# A nanobody against a DUF1579 protein

Our target is a DUF1579 domain-containing protein from Actinomycetota, and the sequence may cover just one domain of it. The site combines strand residues, many of them hydrophobic, with loops rich in proline and charged side chains.

Target: MTAAGTDAFDFLHGRWQVHNRKLRDVTDPGCHDWVDFDATSEVRPVQHGLGNVDLMEVPDPPDGPPFEGLSLRLYDPTSGTWRIWWSSTRAPGRLDPPVVGRFTSDRGVFDCADVLGGRPVLVRFEWRADPDTPLWQQSFSFDDGASWTPNWTMSFSRVAGSAQPDRRPVRAG

Starting nanobody: DVQLQESGGGLVQAGGSLRLSCAASGSLSDVSSTGWWRQAPGKEREFVARIRRYSFGDLADSVKGRFTISIDSAENTLALQMNRLKPEDTAVYYCFAELEKIYWGQGTQVTVSS

Residues are numbered sequentially along each chain, not by an antibody scheme. All structures and outcomes here come from a predictive model, so real binding may differ. Each replacement is made in the nanobody's best design so far, the current lead, and judged against it.

## CDR2 and the strands

We begin with Tyr54→Leu, which the calculation strongly disfavors. The tyrosine lies against the target's Pro97, Cys112, Leu116, Val123 and Phe140 and hydrogen-bonds to its Asp114. With leucine, the model cannot place the nanobody reliably. A shorter side chain without a hydroxyl probably cannot both fill this space and reach the aspartate.

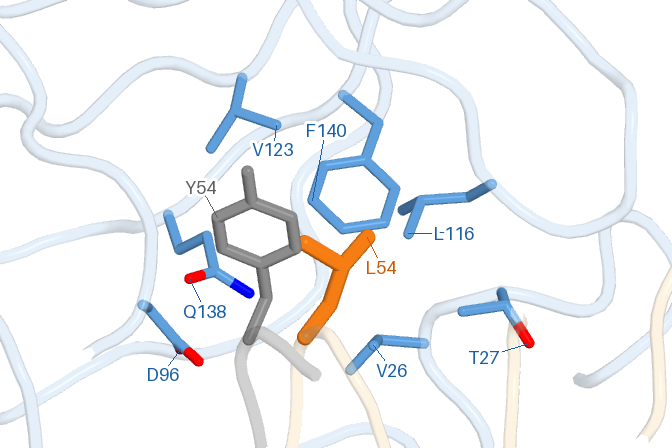
Tyr54→Leu, overlaid on the earlier pose, with the old side chain gray, the new one orange and target residues, including Leu116, Val123 and Phe140, blue. Dashes in these pictures mark polar contacts in a single prediction; the text counts only contacts that most of the models share.

With Phe56→Ala, the modelled interaction gets much weaker. The ring rests among the target's Lys22, Phe37, Phe67, Arg90 and Trp152, and the mutant has no dependable pose. A methyl group presumably leaves this aromatic patch uncovered.

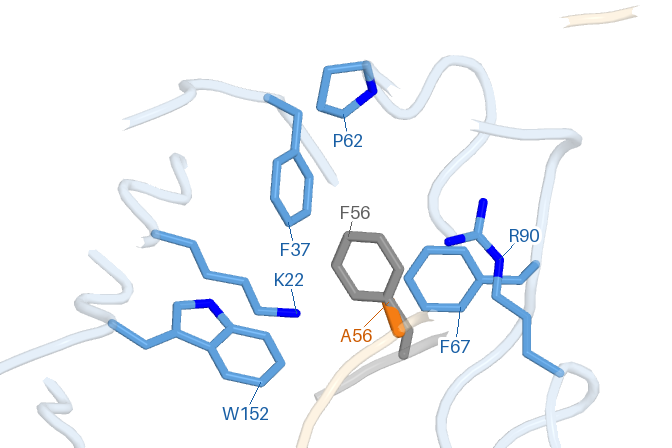
Phe56→Ala beside the target's Phe37, Phe67 and Trp152.

Next comes Arg53→Leu, heavily disfavored by the calculation. Although the arginine sits near the target's positive Arg94, it also leans on Pro97 and forms a salt bridge with Asp114. Leucine gives no trustworthy placement, suggesting that the arginine's contacts outweigh the repulsion.

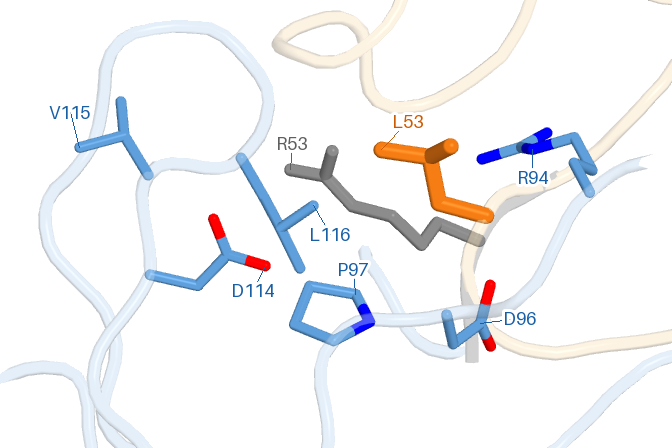
Arg53→Leu, overlaid on the earlier pose, near the target's Arg94, Pro97 and Asp114.

## CDR1 and CDR2 beside the target's loops

Asp30→Trp, in CDR1, makes the modelled interaction far weaker. The aspartate has no consistent target contact, yet the mutant's position becomes uncertain. The contacts do not explain this.

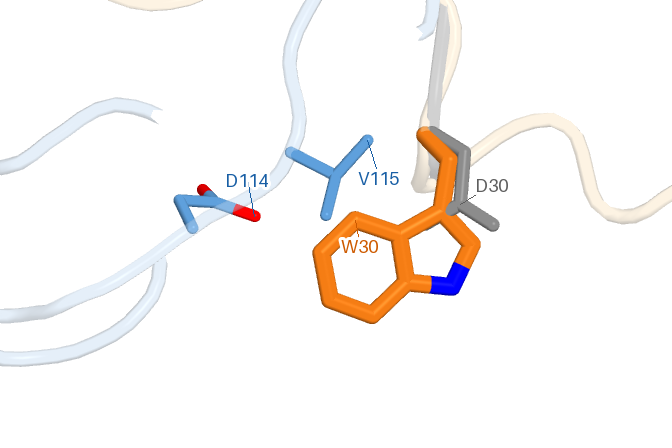
Asp30→Trp, overlaid on the earlier pose, near the target's Asp114 and Val115.

Back in CDR2, the calculation strongly disfavors Gly57→Ala. Glycine's backbone hydrogen-bonds to the target's Arg90, while alanine yields no reliable pose. The methyl may disturb the loop without offering a useful contact. We still have the starting design as our lead.

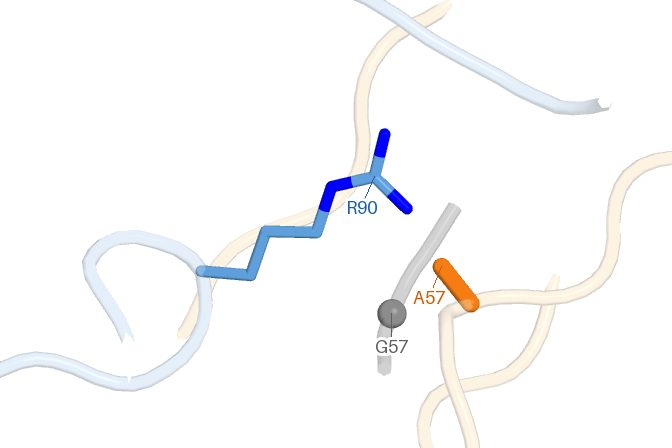
Gly57→Ala beside the target's Arg90.

Now we pair Arg52→Leu in CDR2 with Leu99→Gln in CDR3, and the modelled interaction gets much stronger. Arg52 hydrogen-bonds to the backbone of the target's Arg24 but brings a positive charge close to its Lys22. Leucine merely brushes the target's Val26 and Thr27, and position 99 stays peripheral, moving from the target's Gly117 and Gly118 to Val115.

The nanobody also gains hydrogen bonds from Ser32, Arg50 and the Phe56 backbone to the target's Val115, Thr27 and Arg90, respectively, while its Tyr54 leaves Pro97. Relief of charge repulsion is a plausible cause, though we cannot separate the replacements. Both are carried forward.

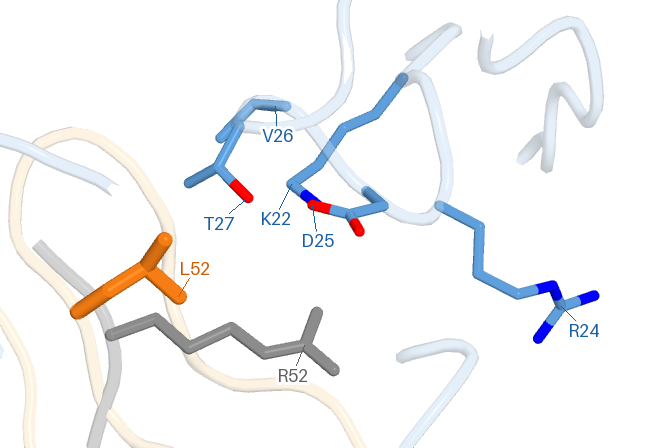
Arg52→Leu near the target's Lys22, Arg24, Val26 and Thr27.

Gly57→Asp with Gln99→Arg is favored by the calculation. In the current lead, Gly57 only grazes the target's Asp63 and Arg90. Aspartate makes a salt bridge with that arginine and rests against the target's Gly64, while position 99 still just skims Val115.

In the framework, the nanobody's Lys64 pairs with the target's Asp63, and its Ile69 backbone bonds to Arg90. Meanwhile, its Tyr54 and Phe56 each lose a backbone hydrogen bond, and its Asp58 loses a salt bridge to the target's Lys22. Position 57 can evidently carry a side chain here, perhaps because this one supplies a complementary charge, but neither replacement is tested alone. This mutant becomes the current lead.

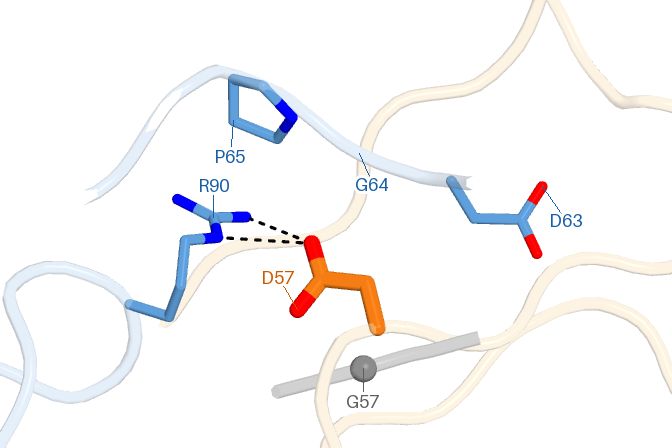
Gly57→Asp beside the target's Asp63, Gly64 and Arg90.

## Around the target's Arg94 and Asp114

With Thr34→Gln in CDR1, the modelled interaction gets stronger. Threonine has no lasting target contact, whereas glutamine hydrogen-bonds to the target's Arg94, although the nanobody's Ser29 eases away from that arginine. The longer reach of the amide probably accounts for the gain, and we keep it.

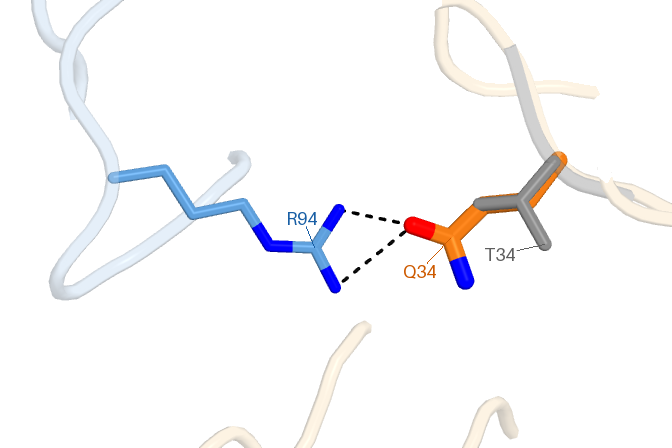
Thr34→Gln beside the target's Arg94.

Val31→Ala leaves the modelled interaction essentially unchanged. Valine only brushes the target's Arg94, alanine makes no steady contact, and the nanobody's Ser29 settles back against the arginine. This side chain seems to contribute little, and the current lead keeps valine.

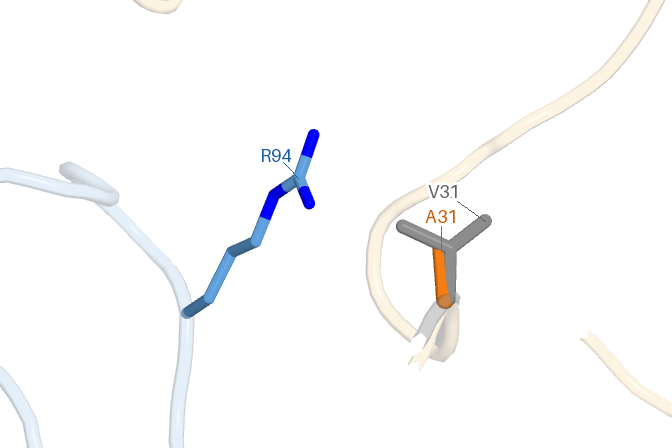
Val31→Ala near the target's Arg94.

The pair Ser29→Gln and Arg53→Lys is sharply disfavored by the calculation. Ser29 lightly touches the target's Arg94, while Arg53 lies on Asp96 and Pro97 and bridges to Asp114. The mutant cannot be placed with confidence. Lysine keeps the charge but lacks arginine's flat, multiply hydrogen-bonding tip, which may matter, though the glutamine could also be responsible.

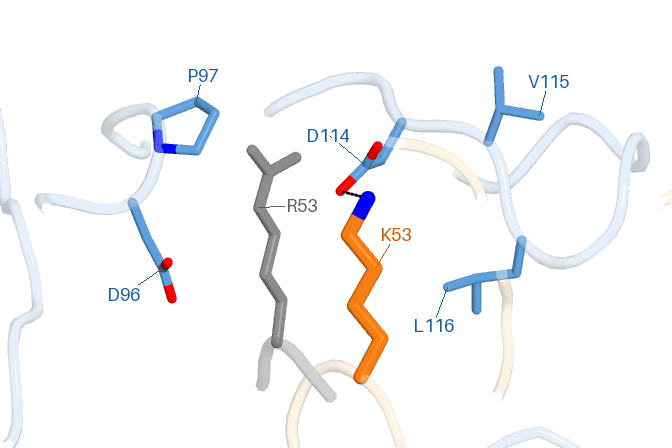
Arg53→Lys near the target's Asp96, Pro97 and Asp114.

## Across the site, from Asp25 to Val115

When we combine Phe56→Leu and Asp58→Val, the modelled interaction gets weaker. Like phenylalanine, leucine touches the target's Lys22, Phe37, Pro62, Phe67 and Trp152. Valine removes a negative charge near the target's Asp63 and rests on Asp25, while the nanobody's Asp57 loses contact with the target's Gly64. Leucine may fit the aromatic patch less snugly, or valine may suit its acidic surroundings poorly.

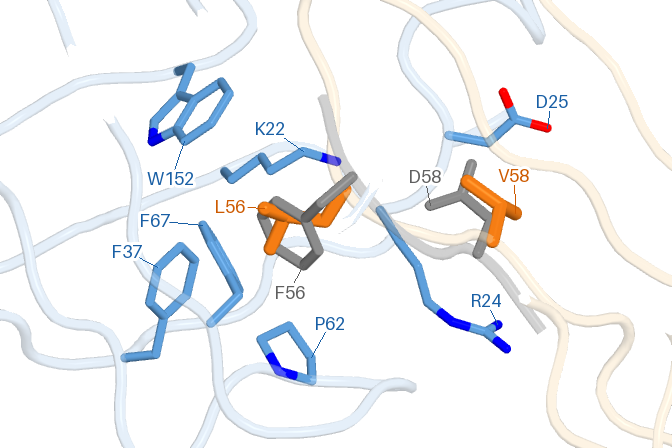
Phe56→Leu and Asp58→Val near the target's Asp25, Phe37, Phe67 and Trp152.

In CDR1, Ser29→Lys with Ser32→Leu is strongly disfavored by the calculation. Ser29 grazes the target's Arg94, and Ser32 hydrogen-bonds to the backbone of its Val115. No reliable pose emerges for the mutant. Lysine could repel the arginine, and leucine has no hydroxyl to offer, so either might be responsible.

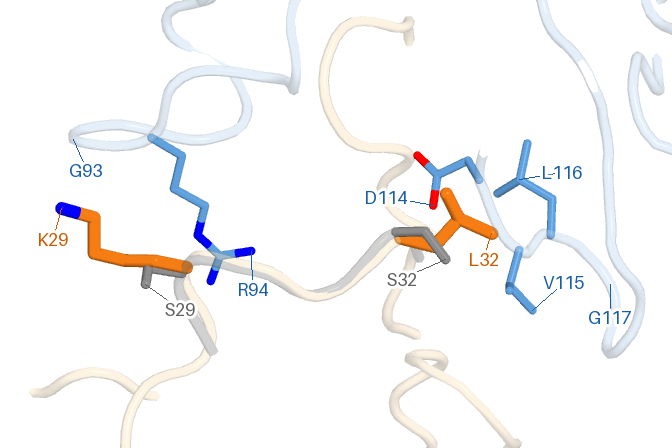
Ser29→Lys and Ser32→Leu, overlaid on the earlier pose, near the target's Arg94 and Val115.

Leu52→Ile with Arg53→Ala makes the modelled interaction much weaker. The nanobody shifts, and position 52 goes from brushing the target's Val26 and Thr27 to resting on Asp25 and Thr27. Position 53 gives up the target's Asp96, Pro97 and Asp114 for glancing contacts with Val26, Thr27 and Leu116.

The nanobody's Asp30 and Ser32 find new partners, but its Ser32 and Gln34 lose their hydrogen bonds and its Arg50 loses a salt bridge. Removing Arg53 is the likelier cause, given the other mutants there, though isoleucine may contribute.

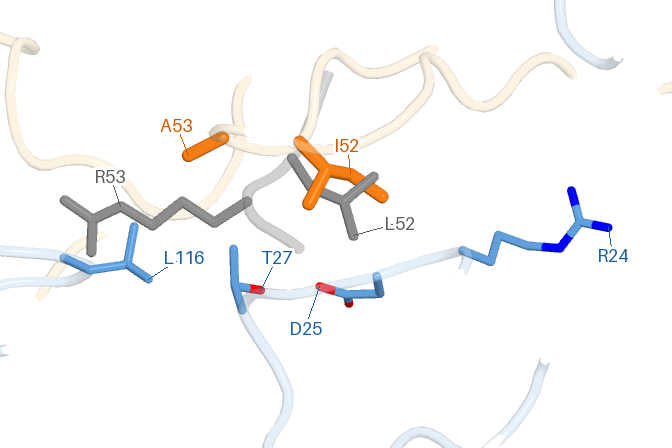
Leu52→Ile and Arg53→Ala near the target's Asp25, Thr27 and Leu116, with the old binder overlaid on the new pose.

Arg50→Asn, in CDR2, is heavily disfavored by the calculation. The arginine forms a salt bridge with the target's Asp25, and asparagine leaves the pose unresolved. Short and neutral, it presumably cannot replace that pairing.

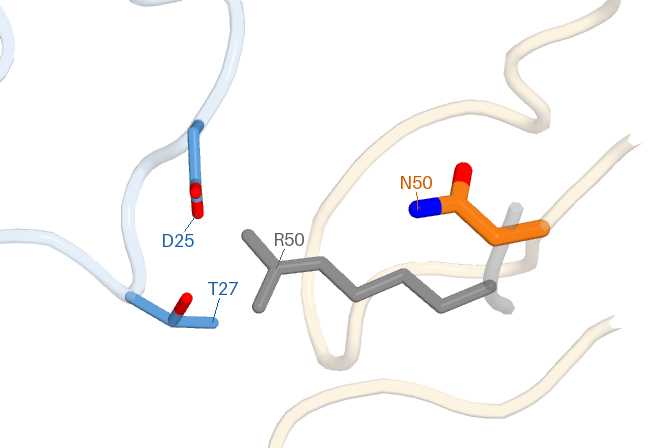
Arg50→Asn near the target's Asp25 and Thr27.

With Phe56→Leu and Asp58→Trp, the modelled interaction gets weaker. Leucine again keeps phenylalanine's neighbors, and tryptophan trades aspartate's proximity to the target's Asp63 for packing against Arg24 and Asp25. The nanobody's Leu52 settles onto the target's Thr27, but its Asp57 leaves Gly64 and its Ser73 loses a hydrogen bond to Pro92. The shared leucine is a suspect, although both mutants containing it also remove Asp58.

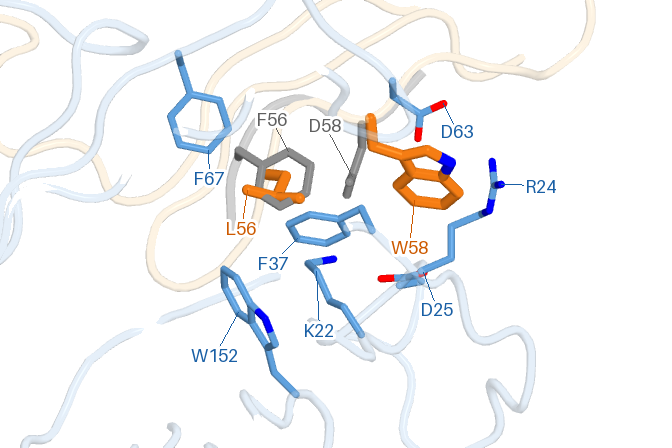
Phe56→Leu and Asp58→Trp near the target's Arg24, Asp25, Phe37 and Trp152.

## The whole interface

The best design carries Thr34→Gln, Arg52→Leu, Gly57→Asp and Leu99→Arg, the last by way of glutamine. Its modelled interaction is much stronger than the starting design's, and its interface is predicted with confidence.

Final nanobody: DVQLQESGGGLVQAGGSLRLSCAASGSLSDVSSQGWWRQAPGKEREFVARILRYSFDDLADSVKGRFTISIDSAENTLALQMNRLKPEDTAVYYCFAEREKIYWGQGTQVTVSS

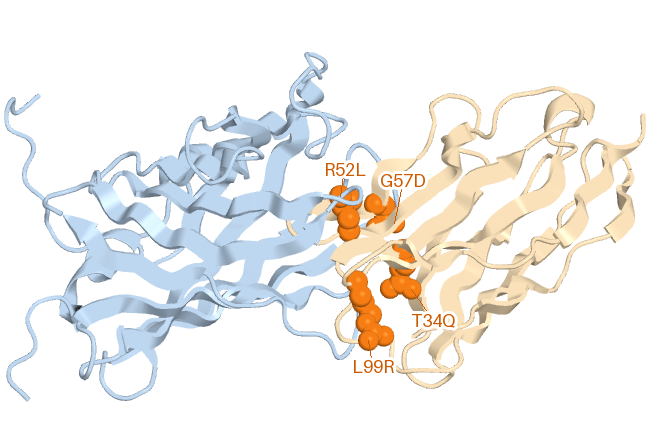
The final complex, with the target pale blue, the nanobody pale orange and side chains that differ from the start as orange spheres.

So what does this target want? The predictions favor a CDR2 with aromatic anchors: Tyr54 reaching the target's Phe140 and Asp114, and Phe56 against its Phe37, Phe67 and Trp152. Around these they favor complementary charges, with the nanobody's Arg50, Arg53 and Asp57 facing the target's Asp25, Asp114 and Arg90. In CDR1, they favor polar side chains, Ser32 for the target's Val115 backbone and Gln34 for its Arg94. Leucine appears to suit position 52 better than a positive charge near the target's Lys22, although the evidence there, as for Asp57 and Ser32, comes from paired replacements.

The predictions argue against shrinking the aromatic anchors, replacing Arg50 or Arg53, and placing tryptophan at position 30 or alanine at 57.